# A minibinder against a Crinkler domain protein

The target was a Crinkler effector N-terminal domain-containing protein from the fly agaric, Amanita muscaria, possibly just one domain of it. The site combined hydrophobic side chains with charged ones, spread over loops, strands and short helices. All structures and binding effects described here were computed, and none was measured.

Target sequence: MSRKLNLNCLVFGDDTIFSVQIRRTESVDVLKKVIKRKKKPAFDHIPADKLTLWKVSFSVTPSLREDLSKHEFVDEESLSPVAKLSGIFSQAPIRENLHIVVKVSPTALRMNAFVASPVIHPAPPPVLYSQTVVLCAR

Starting binder, 93 residues: SNYVTFRVRGEELRVSYVRIIDAIYEAKKNKESSVKVGPYEIRLRLDRKDDRVRFRVELYEGDRLLAAREGEFPKGYNSIILYFIAAFLMLLN

In silico complex, binder last:
């Protein structure tokens, strides 16, 4: 069995599957860091520990988005950051399948720097102002 | 997990990620889309130019704008737009 895994990953909501290579001896927390690096610069402002990963096995077909929409991502089934990939992928995954789904904690996006541009609600009641958020891909 | 839960004026509401994703795709095709959640409407507007996407999300109650947020993102990052909308909703408290 190869020392390295090739894992096909998808950030939930994206169209583009990307592949990462990682040693079987690494843990999920390292996998999150590898995924974040692969998604540079879009994920530069997101701490790796704000990524939640699920192991999946879906065929990569035109129906994939529908298949994912029907799937229940249960929080208790998400991958523990300390789990070793050799335990998660004890058998070699099917090469052409999707293996990992990534979700980003919405609060991670709240923690980013904002360029404020208030949108004033008509009075009354003006209860909220909005901000312009510019993701600086650097 | 499959829903964004948010609160407006003490009322708790939820909207599935799938509905938000579908609205993002529609806005990519038609520049705009909307999602109704109870008495509220989440309106999306998307403008693509070159390698950038400008995105605006608004929350309405009837004709009244309650909140809005804008962002600008590189193309190919629909997930960032999804989580941007989720964060917008979660910040409404």

The binder began with helix 2 against target V11, F12, F43 and P106, helix 1 near target F12 and R65, and its N-terminus beside target H71 to F73. Each step made one or two swaps in the parent sequence, meaning the best design up to that point.

## The N-terminus and the helical face

In step 1, S1D/A87D was predicted to weaken binding sharply. Binder S1 had hydrogen-bonded to the backbone of target F73 and to target K103, while binder A87 had rested on target L109. The variant could not be placed reliably. Burying a carboxylate against leucine would be costly, but either swap could have been responsible.

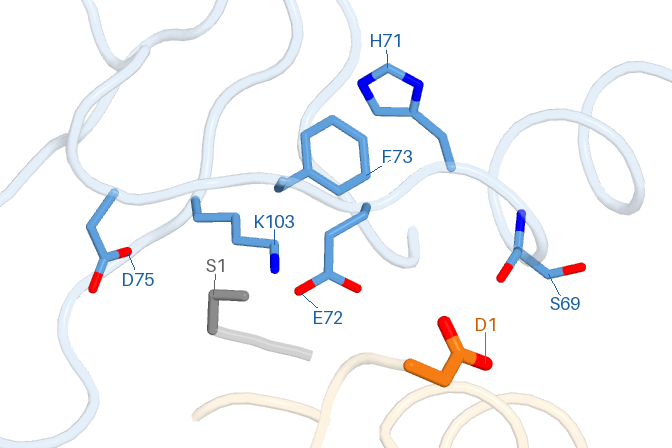
S1D laid onto the parent's pose near target F73, D75 and K103, with the old side chain gray, the new one orange and target residues blue. Here and below, any dashes link polar atoms that lie close in one sampled model; the discussion ignores those that don't recur across predictions.

In the presence of L82K/A86S, step 2, predicted binding appeared greatly diminished, and the pose was uncertain. Binder L82 had lain against target F12, and binder A86 against target P106. Both swaps put polar groups on nonpolar partners, a plausible cause that could not be assigned to either alone.

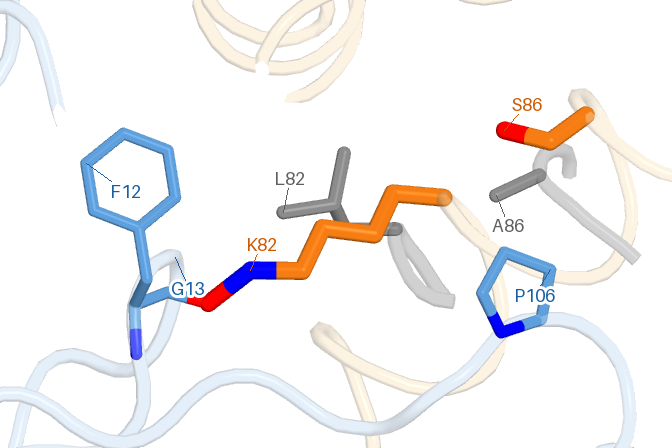
L82K/A86S with target F12, G13 and P106.

The N2R/A68M variant of step 3 probably bound less strongly, according to the prediction. Binder N2 had hydrogen-bonded to target E72 and the backbone of target H71, whereas binder A68, on strand 6, had no stable partner. Arginine might seem suited to a nearby glutamate, but no dependable pose emerged to show such a pairing.

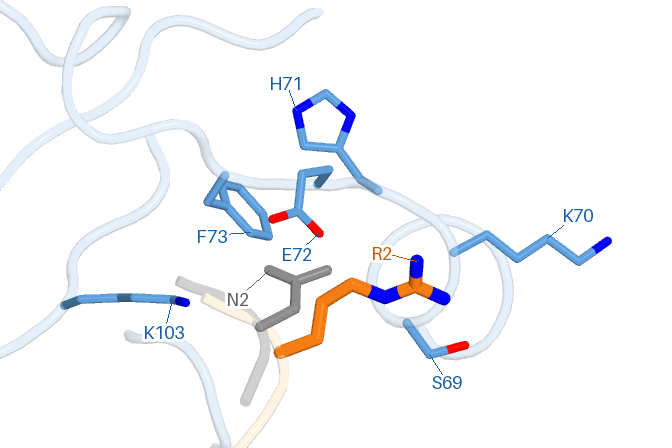
N2R near target H71, E72 and F73.

Step 4, L82F alone, was computed to weaken binding severely. The binder's leucine contact with target F12 gave way to an uncertain pose. Since phenylalanine is also hydrophobic, shape probably mattered here, with a rigid ring fitting less well than leucine.

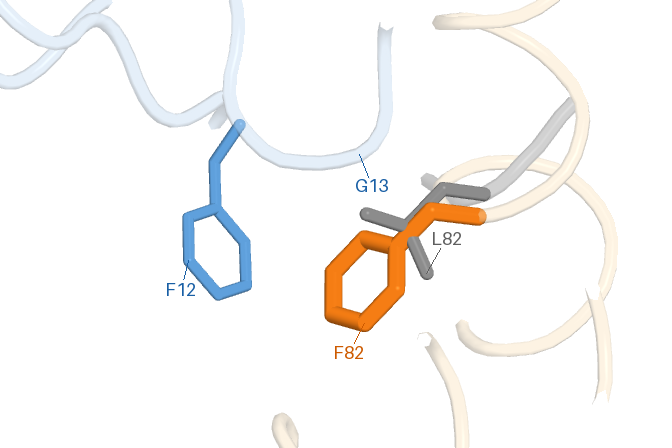
L82F beside target F12 and G13.

With N2Y/P74W in step 5, modelled binding appeared much diminished, and no trustworthy pose remained. Binder N2 again gave up the amide that had reached target H71 and E72, and binder P74 had only grazed target A137. Two large rings may have been hard to accommodate, though their effects were not separated.

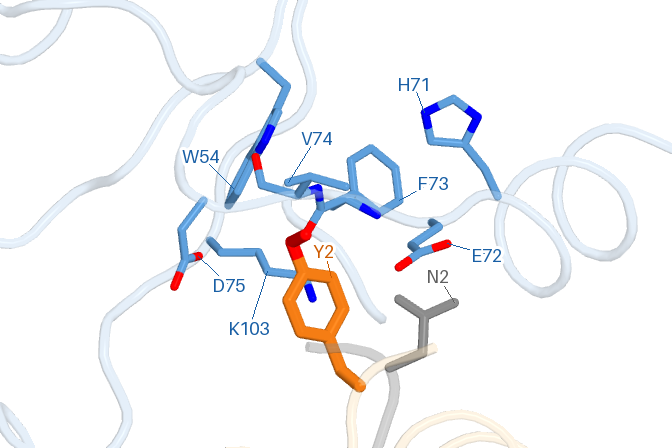
N2Y among target W54, H71, E72 and F73.

## The rim and the contacts near target F12

The R9P variant of step 6 was expected to bind less strongly, and its placement was doubtful. Binder R9 sat in a loop with no lasting target contact, so lost contacts did not explain the result. Proline may have restricted the loop's backbone.

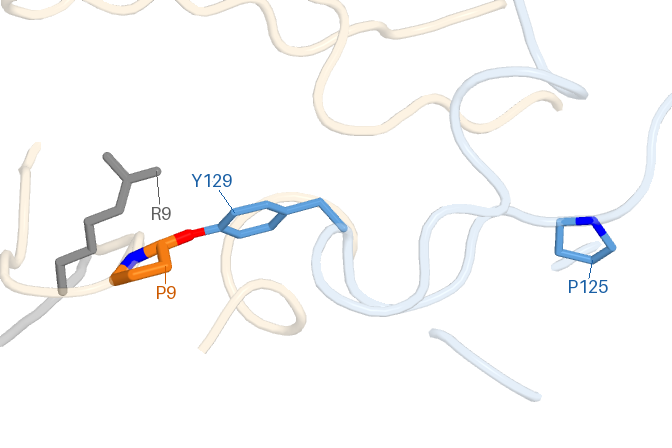
R9P with target P125 and Y129.

In step 7, Y17V/A68N weakened predicted binding greatly and left the pose unresolved. Binder Y17 in helix 1 had leaned on target F12. Valine is shorter and less comfortable in helices, but the accompanying asparagine at binder position 68 could also have contributed.

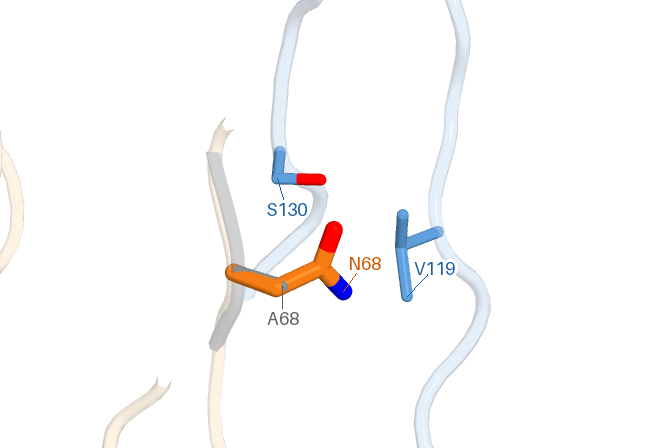
A68N laid onto the parent's pose, near target V119 and S130.

In the presence of A68I alone, step 8, computed binding appeared essentially unaffected. Unlike alanine, the isoleucine reached target L128, and in a shifted pose binder S1 gained a backbone hydrogen bond to target D75. These added contacts brought no clear benefit, and the swap was not kept.

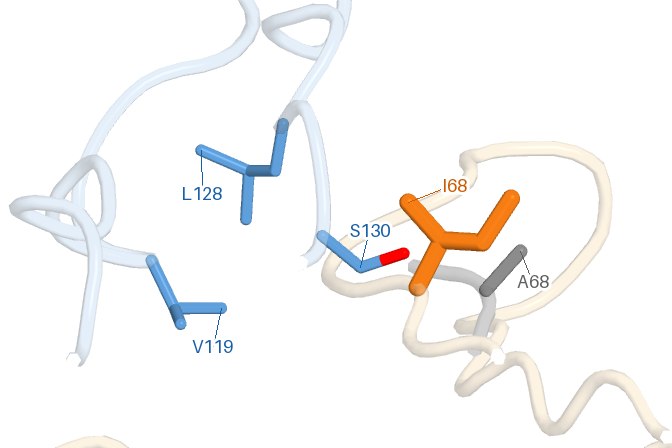
A68I with target V119, L128 and S130.

The L66S/S79Y variant of step 9 probably bound far less strongly in the model, which offered no convincing pose. Binder L66 had made no regular contact, but binder S79 had nestled against target V11 and held target D14 through backbone and side-chain hydrogen bonds. Tyrosine may have been too large there, although L66S could also have disturbed the fold.

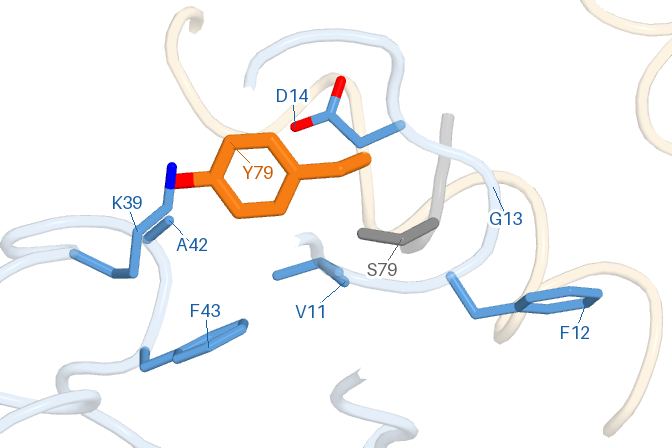
S79Y near target V11, D14 and F43.

## Helices 1 and 2 around target D14 and D15

Step 10, N78D, was predicted to strengthen binding greatly, and the variant became the parent sequence. Binder N78 had made a backbone hydrogen bond to target D14, yet D78 had no consistent contact. The pose moved: binder S79 lost its hydrogen bonds to target D14, while binder R69 and Y77 gained bonds to the backbone of target L109 and P41, respectively.

The local contacts did not explain the gain. Aspartate often stabilizes the start of a helix, so it may have acted through the binder's own structure.

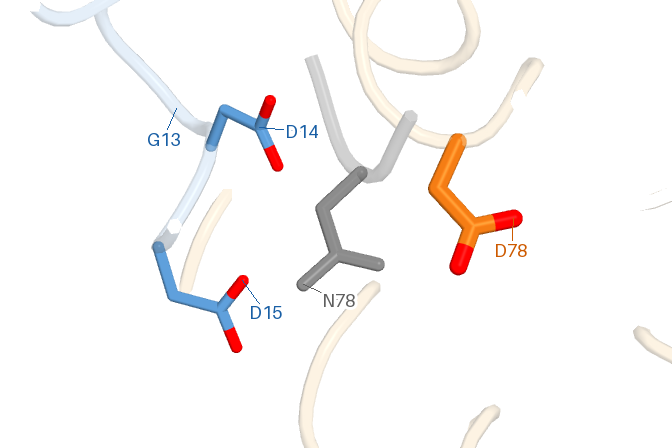
N78D beside target G13, D14 and D15.

With I21L/Y25R in step 11, predicted binding appeared enhanced, and both swaps were carried forward. Binder L21 covered target F12 and G13 as isoleucine had. Binder R25 kept tyrosine's contact with target R65, despite their like charges, and added a salt bridge to target D15.

As the pose adjusted, binder A68 paired with the backbone of target V134, while the salt bridge from binder D22 to target R65 and the contact of binder Y17 with target F12 disappeared. The new salt bridge was a plausible benefit, but this step did not isolate it.

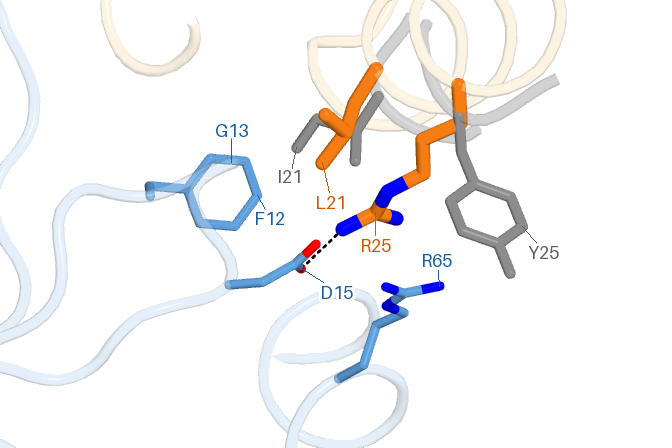
I21L/Y25R with target F12, G13, D15 and R65.

The I80G variant of step 12 was expected to bind far less strongly. Binder I80 had pressed against target F43, whereas glycine merely brushed target F114. In the altered pose, binder Y83 lost its hydrogen bond to the backbone of target F12, and binder A86 left target P106. Glycine probably both emptied a hydrophobic contact and loosened helix 2.

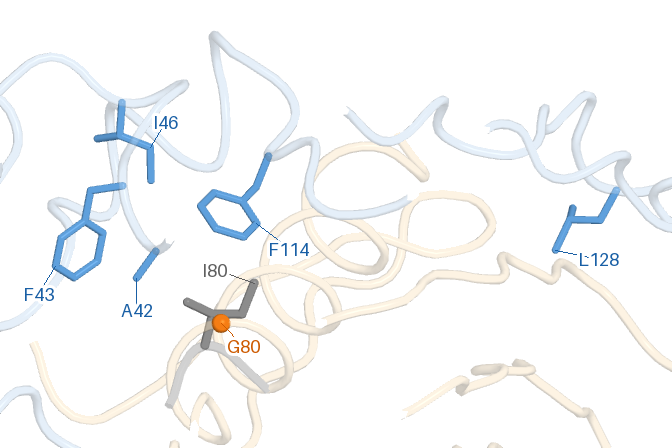
I80G near target A42, F43, I46 and F114.

In step 13, R25K weakened computed binding. Binder K25 still lay against the positively charged target R65 but lacked the salt bridge to target D15, and a regained hydrogen bond from binder N2 to target H71 did not compensate. Arginine's longer reach and broader charged group seemed to matter more than charge alone.

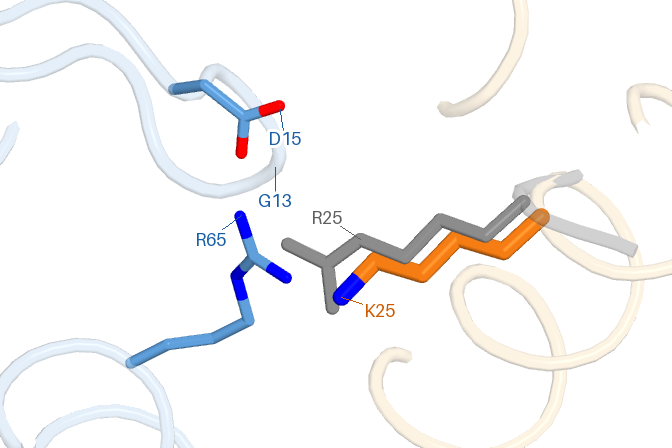
R25K with target D15 and R65.

## Strand 6, helix 2 and the target's C-terminal segment

In the presence of F73A/I80L, step 14, modelled binding appeared enhanced, and this variant became the parent sequence. Binder F73 had only skimmed target L128, but A73 sat against target L135. Binder L80 retained the contact with target F43 and also reached L135.

The strand pairing rearranged, with binder E72 bonding backbone to backbone with target V133 as binder A68 released target V134. Binder F55 met target L135, and binder P74 met target C136. Removing the ring may have opened room for target L135, though neither swap was tested alone.

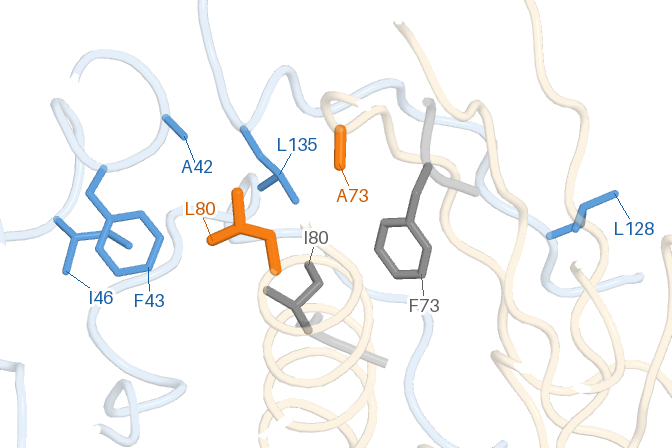
F73A/I80L with target F43, L128 and L135.

The R52A/S79M variant of step 15 probably bound less strongly, as modelled. Binder R52 had hydrogen-bonded to the backbone of target C136, which alanine's side chain could not do. Binder S79, by now hydrogen-bonded to target D14 again and touching target V11 and G13, became a methionine that only leaned on D14. Binder Y77 also slipped off target K39 and F43. Either swap could have explained the decline.

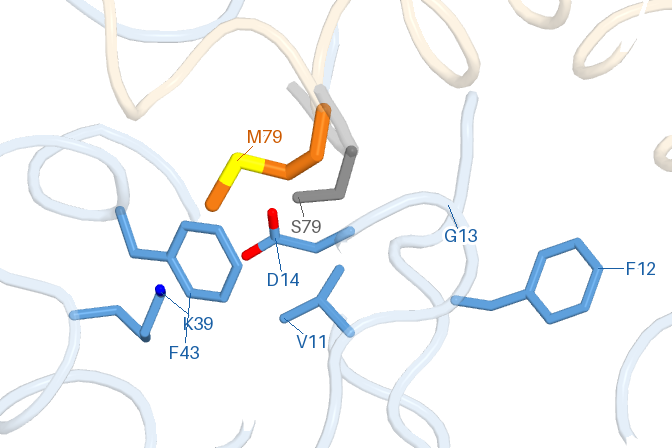
S79M near target V11, G13 and D14.

In step 16, A87W/L91E was predicted to weaken binding. Binder A87 had fitted against target P106 and M111, and binder L91 against target M111 and V115. Tryptophan instead met target L109, R110 and F114, while glutamate formed a salt bridge with target R110. The shift cost binder E72 its pairing with target V133 and binder F55 its contact with target L135, suggesting that the new contacts displaced more useful ones.

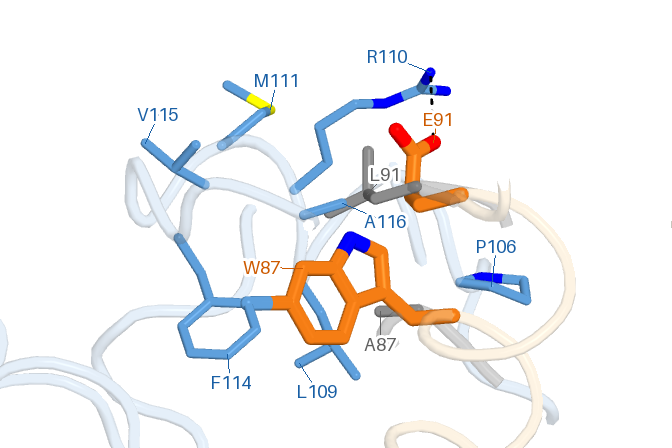
A87W/L91E with target P106, R110, M111 and V115.

With R9I/L66I in step 17, predicted binding appeared about unchanged, and the parent sequence stayed. Binder R9 had scarcely reached target V119, and binder L66 had no steady partner. Neither isoleucine engaged the target despite a shift in pose, consistent with both positions being peripheral.

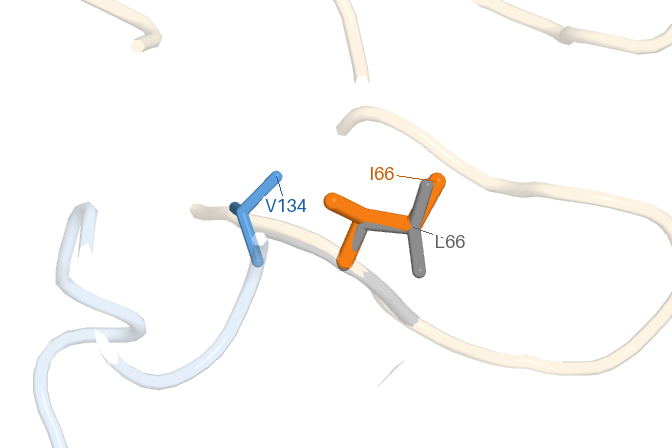
L66I near target V134, with the old binder laid onto the new pose.

## The assembled interface

The best design came from step 14 and carried I21L/Y25R/F73A/N78D/I80L. It was predicted to bind far better than the starting binder, with a confidently modelled interface.

Final sequence: SNYVTFRVRGEELRVSYVRILDAIREAKKNKESSVKVGPYEIRLRLDRKDDRVRFRVELYEGDRLLAAREGEAPKGYDSLILYFIAAFLMLLN

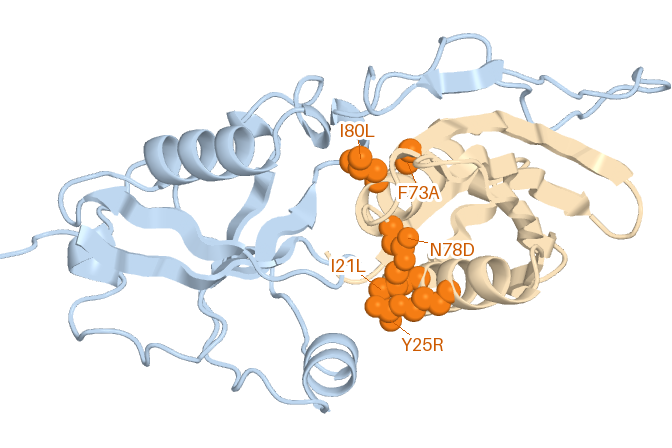
The whole final complex, with the target pale blue, the binder pale orange and side chains that differ from the start as orange spheres.

## What the target wanted

The predictions favored a hydrophobic face on binder helix 2: leucine rather than phenylalanine at 82 against target F12, and leucine or isoleucine at 80 against target F43. Binder Y83, F84, A86, A87, F88, M90 and L91 extended this face across target V104, P106, M111 and V115. Alanine at binder 73, together with L80, accommodated target L135, while binder E70 and E72 paired with the target's backbone at V133 and L135.

Around the target's acidic loop, the predictions favored aspartate at binder 78, arginine at 25 reaching target D15, and an aliphatic residue at 21 over target F12 and G13. They also supported keeping serine at binder 79 for target D14, along with binder S1, N2 and R52, although these were only changed in paired swaps.

The clearest things to avoid were glycine at binder 80, phenylalanine at 82, lysine at 25 and proline at 9. Paired swaps also argued, less decisively, against polar or charged groups on the hydrophobic face and against bulky residues at binder 2, 79 and 87.